# Editing a minibinder against an MmcQ/YjbR family protein

The target is an MmcQ/YjbR family DNA-binding protein from Pelagibacterium.

Target sequence: MDFDDVFAVASKFPGVVRSTSYGTPSIKLGTKFLLREREPGILALQRPSIDERDMLIEADPGLFFITDHYRDYPYVLVRMDRLTPEHFRALFETIWREKATKSQISAYDR

Starting binder sequence: GFDLDTEKGRAAFADYIYENWPEAKKMMVKMLKTKKGRKILHKIASEFPGVPERLDMAKEEYKKQQQ

All structures and binding changes described here are computed predictions, and none has been measured.

(1) The first mutant carries E7P, in helix 1 of the binder. In the parent, meaning the best design so far, E7 lies against the target's K32 and forms a salt bridge with it. Carrying E7P, the binder is predicted to be far weaker than the parent, and the edit is dropped. No reliable bound arrangement emerges. Proline both removes the negative charge and constrains the backbone, and either effect could be responsible.

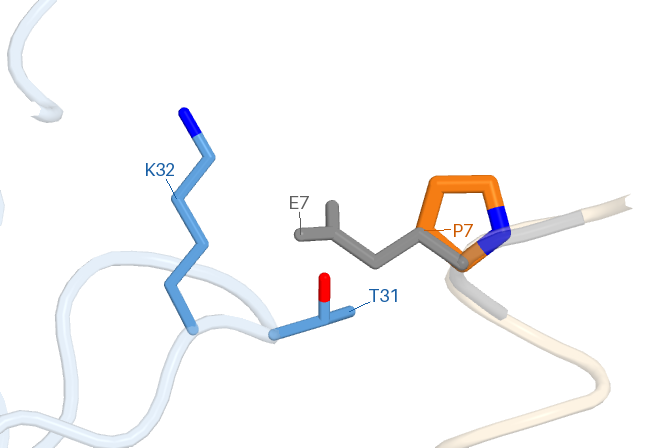
E7P beside target T31 and K32, with the old side chain in gray, the new one in orange and target residues in blue. Only one of the repeated predictions is pictured each time, with dashes for its possible hydrogen bonds; only those that persist from model to model count as bonds in the text.

(2) A45Y enlarges a helix 3 residue that rests on target Y73 and has a backbone hydrogen bond with target Y75. The prediction is severely impaired binding, so alanine stays. The mutant cannot be placed on the target with confidence. A likely explanation is that the space beside Y73 admits a methyl group but not a second aromatic ring.

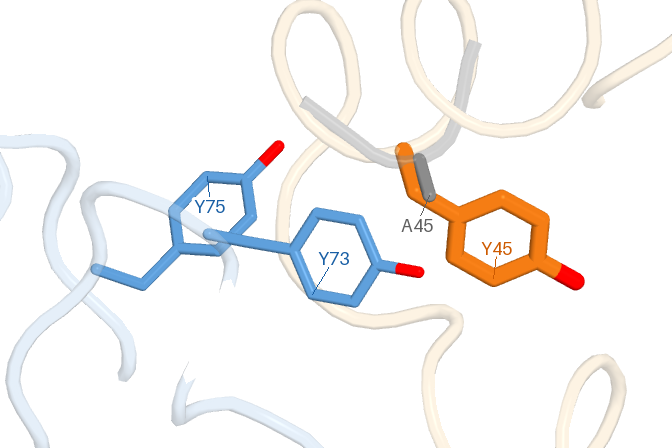
A45Y, laid onto the parent's pose, with target Y73 and Y75.

(3) K59R exchanges one positive side chain for another in helix 4, where the lysine only grazes target Y73. With this edit, affinity is expected to stay about where it is, and the parent is retained. Arginine makes the same glancing contact, which suggests that the position is too peripheral for so mild an edit to matter.

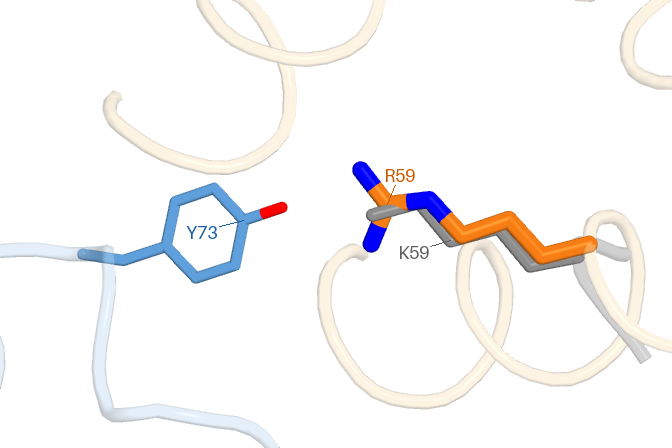
K59R with target Y73.

(4) E53H replaces a helix 4 glutamate that forms salt bridges with target R36 and R38 and leans on target H69. With E53H, the binder is predicted to grip the target far less well, and the edit is discarded. Its placement becomes uncertain. Histidine is mostly uncharged at neutral pH and presumably cannot stand in for a carboxylate facing two arginines.

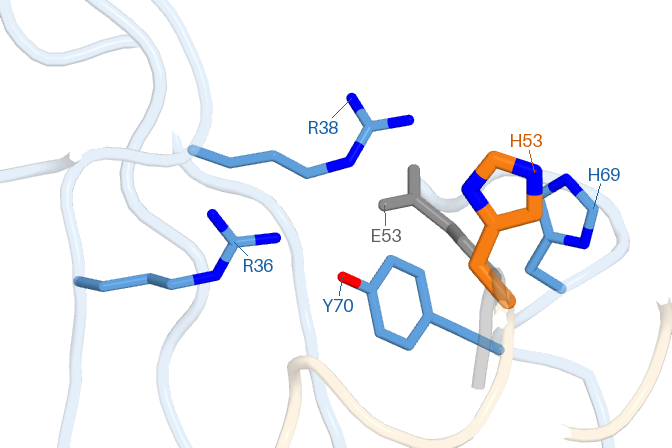
E53H with target R36, R38, H69 and Y70.

(5) G50Y adds a large side chain to the binder's loop between helices 3 and 4, where glycine scarcely reaches target Y22 and R36. Computed binding strength is higher than for the parent, and this mutant becomes the new parent. Y50 packs against target Y22. The gain probably comes from covering aromatic surface that glycine, having no side chain, leaves largely unused.

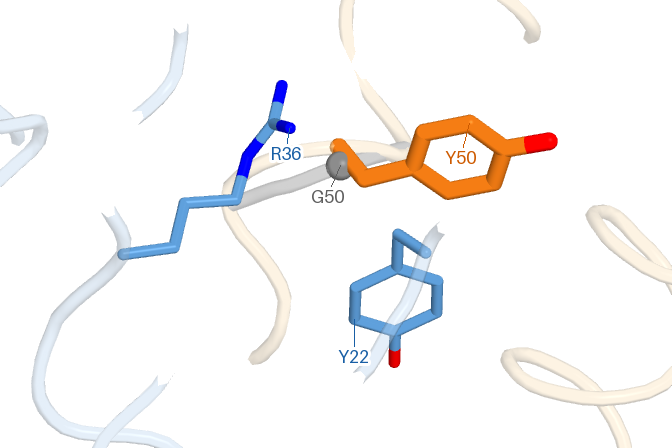
G50Y with target Y22 and R36.

(6) H42L puts leucine in place of a helix 3 histidine that sits against target Y73. Modelling suggests much poorer binding, so histidine is kept. Leucine also sits against Y73, and the contacts do not explain the loss. The flat ring or polar nitrogens of histidine may supply something that an aliphatic side chain cannot.

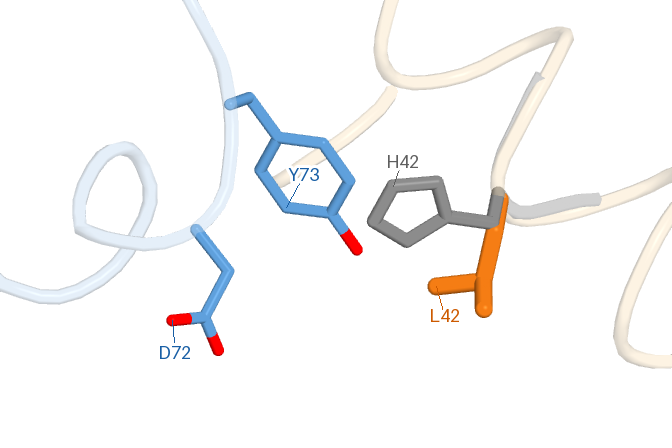
H42L with target D72 and Y73.

(7) Y18M alters helix 1, where the binder's tyrosine packs against target Y22 and hydrogen-bonds to the backbone of target G23. Carrying Y18M, the binder is predicted to be stronger, and the edit joins G50Y in the parent. Methionine keeps the contact with Y22, though not the hydrogen bond. Binder E19 now meets Y22 as well, while binder P52 loses contact with target Y75. A slimmer, more flexible side chain may let helix 1 settle better around Y22.

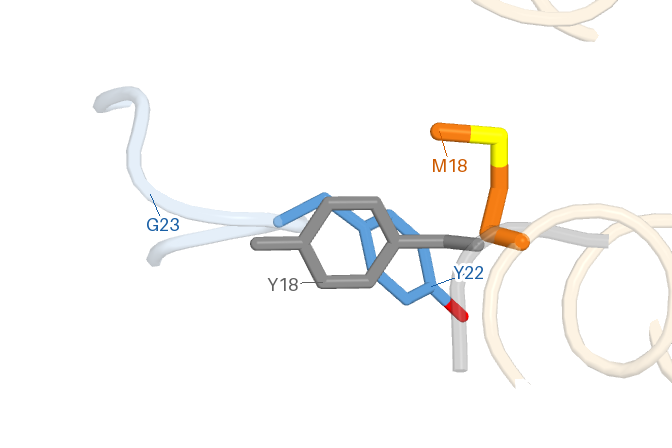
Y18M with target Y22 and G23.

(8) M18L replaces that methionine, which touches target Y22, with a branched side chain of similar size. The prediction is essentially unaltered binding, and M18 remains. Leucine contacts target S21 and Y22, binder A11 reaches target T31, and binder P52 regains target Y75. However, Y22 loses its hydrogen bond with binder D15 and its packing with binder E19 and Y50. The gains and losses appear to cancel.

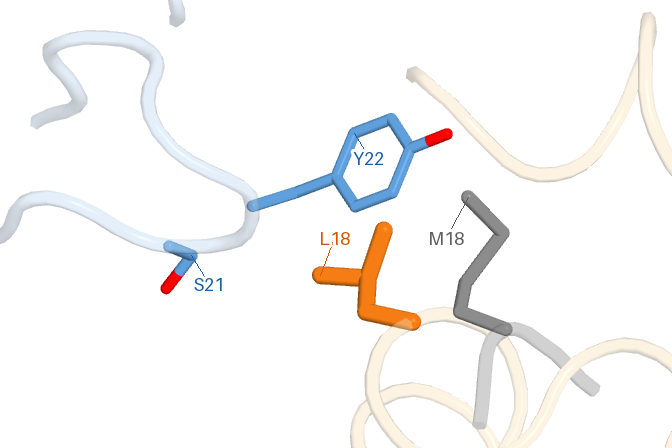
M18L with target S21 and Y22.

(9) S46I adds bulk near the end of helix 3, where serine has backbone hydrogen bonds with target Q46 and Y75 and touches target P74. Affinity is expected to fall sharply, and the edit is rejected. Isoleucine keeps these contacts, but others disappear: the hydrogen bond from binder H42 to the backbone of target D72, the backbone bond between binder A45 and target Y75, and the packing of binder E7 on target K32. The branched side chain probably nudges the binder out of position.

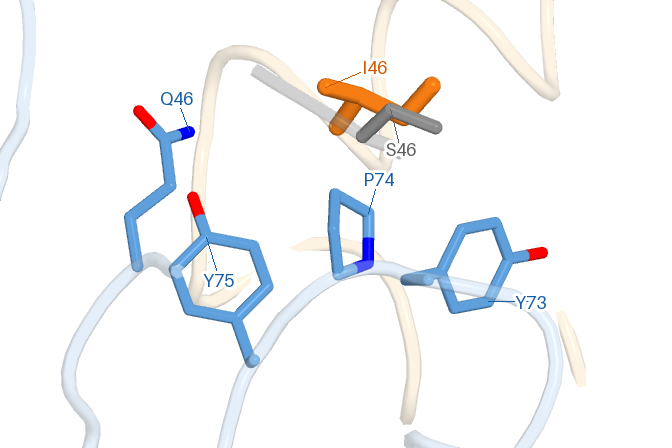
S46I with target Q46, Y73, P74 and Y75.

(10) D56H changes a helix 4 aspartate that both touches and hydrogen-bonds to target H69. With D56H, the modelled grip on the target is weaker, so aspartate stays. The new histidine still touches H69, and binder P52 regains target Y75, but the hydrogen bond is gone. A carboxylate seems to be the better partner for the target's imidazole ring.

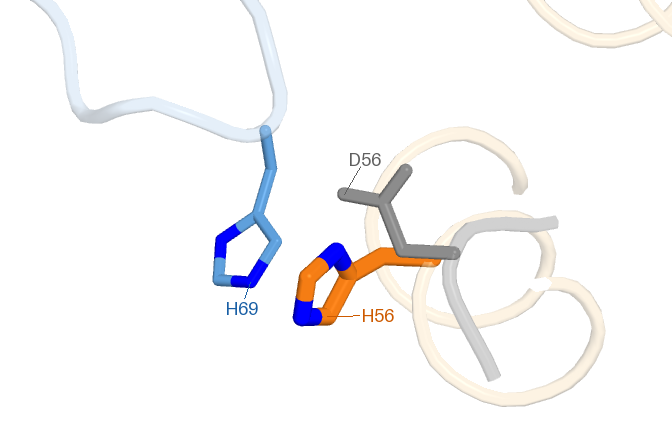
D56H with target H69.

(11) F48N puts a small polar residue in the binder's loop, where phenylalanine lies against target F33 and has a backbone hydrogen bond with target Y75. Predicted binding strength is higher than for the parent, and F48N is carried forward. Asparagine preserves both contacts. Binder P49 trades a backbone hydrogen bond with target Y70 for one with target R36, and binder Y50 now touches target S21 and bonds to its backbone. The salt bridge from binder E7 to target K32 is lost, as is the backbone bond between binder E47 and Y75. Removing the ring may allow the loop to seat more favorably.

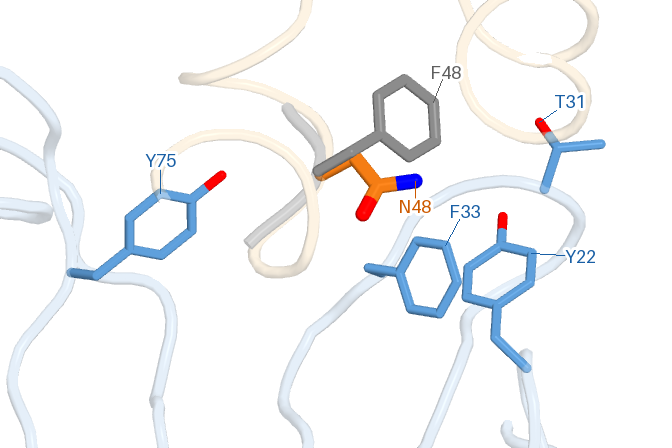
F48N with target Y22, T31, F33 and Y75.

(12) E47L removes a charge from the end of helix 3, where glutamate now only brushes target F33, Q46 and Y75. Modelling suggests little change in binding, and the parent stands. L47 restores a backbone hydrogen bond with Y75, without evident benefit. The side chain here seems to contribute little.

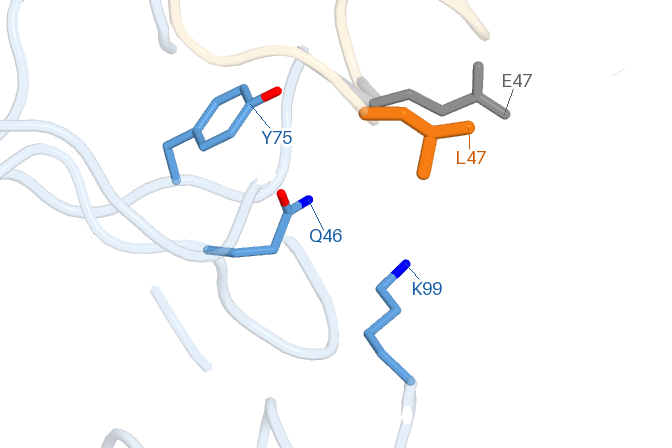
E47L with target Q46, Y75 and K99.

(13) P52A trims a helix 4 proline nestled among target Y70, Y73 and Y75. Carrying P52A, the binder is predicted to be much weaker, so proline is retained. Alanine reaches only Y70 and Y73. Binder E19 and N48 lose their packing on target Y22 and F33, respectively, and binder P49 loses its bond with target R36. New contacts from binder E47 to Y75, and from binder P49 and E53 to Y70, do not compensate. The rigid proline ring probably both fills the tyrosine cluster and steadies the adjoining loop.

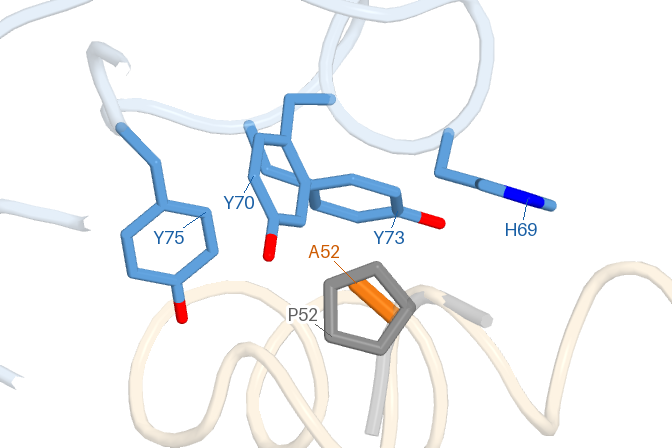
P52A with target H69, Y70, Y73 and Y75.

(14) P49R replaces the loop proline that contacts target F33, R36 and Y75 and has a backbone hydrogen bond with R36. The prediction is greatly impaired binding, and the edit is dropped. No dependable complex is found. Arginine would bring a long, positive side chain close to target R36 while loosening the loop, and both effects are plausible causes.

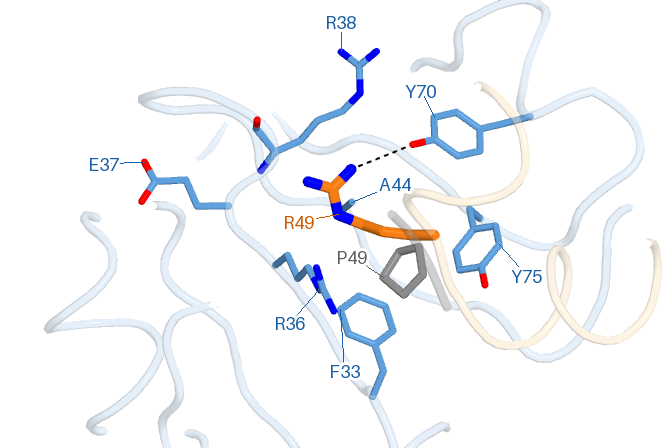
P49R with target F33, R36, R38, Y70 and Y75 among the surrounding residues.

(15) E53W places a large aromatic group where the binder's glutamate pairs with target R36 and R38 and touches target H69. Affinity is expected to decrease, and glutamate stays. Tryptophan retains the H69 contact but forms neither salt bridge. Binder P49 also loses its bond with R36, and binder P52 its contact with target Y75. Together with E53H, this points to negative charge as the useful property here.

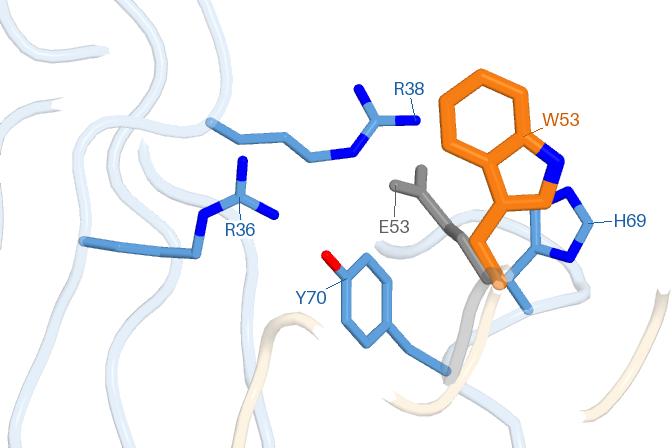
E53W with target R36, R38, H69 and Y70.

(16) Y50N shortens the binder's loop tyrosine. In this parent, Y50 packs against target S21, Y22, F33 and R36 and hydrogen-bonds to the backbones of target S21 and T24, as well as to the T24 side chain. With Y50N, the binder is predicted to hold the target less firmly, so tyrosine is kept. Asparagine touches only Y22 and R36. It hydrogen-bonds to R36, and binder P49 regains a backbone bond with target Y70, but these apparently cannot replace the reach of tyrosine.

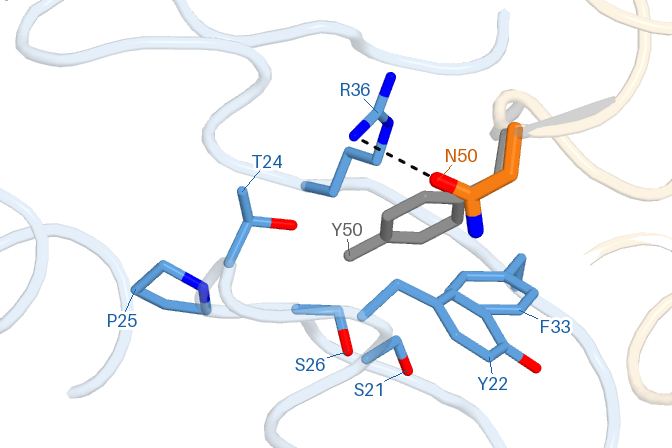
Y50N with target S21, Y22, T24, F33 and R36 among the surrounding residues.

(17) S46A removes the hydroxyl from the helix 3 serine that has backbone hydrogen bonds with target Q46 and Y75. Modelling suggests about the same binding, and serine remains. Alanine makes both bonds. Set beside S46I, this implies that small size matters here and that the hydroxyl is dispensable.

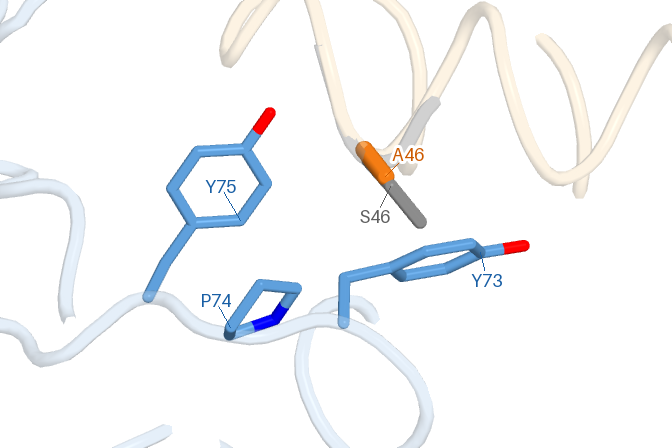
S46A with target Y73, P74 and Y75.

The best design overall is mutant 11, which combines G50Y, Y18M and F48N. It is predicted to bind far better than the starting binder, and its interface is modelled with confidence.

Final binder sequence: GFDLDTEKGRAAFADYIMENWPEAKKMMVKMLKTKKGRKILHKIASENPYVPERLDMAKEEYKKQQQ

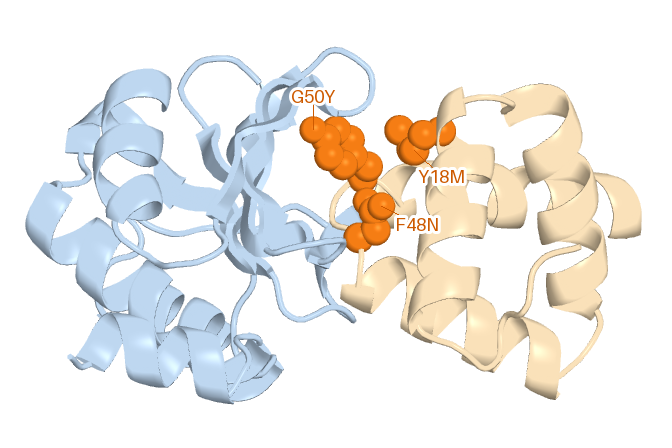
The final complex, with the target in pale blue, the binder in pale orange and the side chains that differ from the start as orange spheres.

The predictions favor a binder whose interface centers on the loop at positions 48 to 50 and the helices on either side. Binder P49 and P52 supply compact, rigid rings that fit against the target's aromatic residues. At position 50, tyrosine does better than glycine or asparagine, probably because it combines broad packing with hydrogen bonds to target S21 and T24. Aromatic bulk is not preferred everywhere, since asparagine surpasses phenylalanine at position 48, and methionine surpasses tyrosine at position 18, where leucine serves about as well as methionine.

On helix 4, the predictions favor acidic side chains, with binder E53 facing target R36 and R38 and binder D56 facing target H69. On helix 3, they favor histidine at 42, alanine at 45 and serine or alanine at 46, alongside target Y73 to Y75. Binder positions 47 and 59 tolerate the edits tried. The changes to avoid are added bulk at 45 or 46, loss of the acid at 53 or 56, replacement of the proline at 49 or 52, leucine at 42 and proline at 7.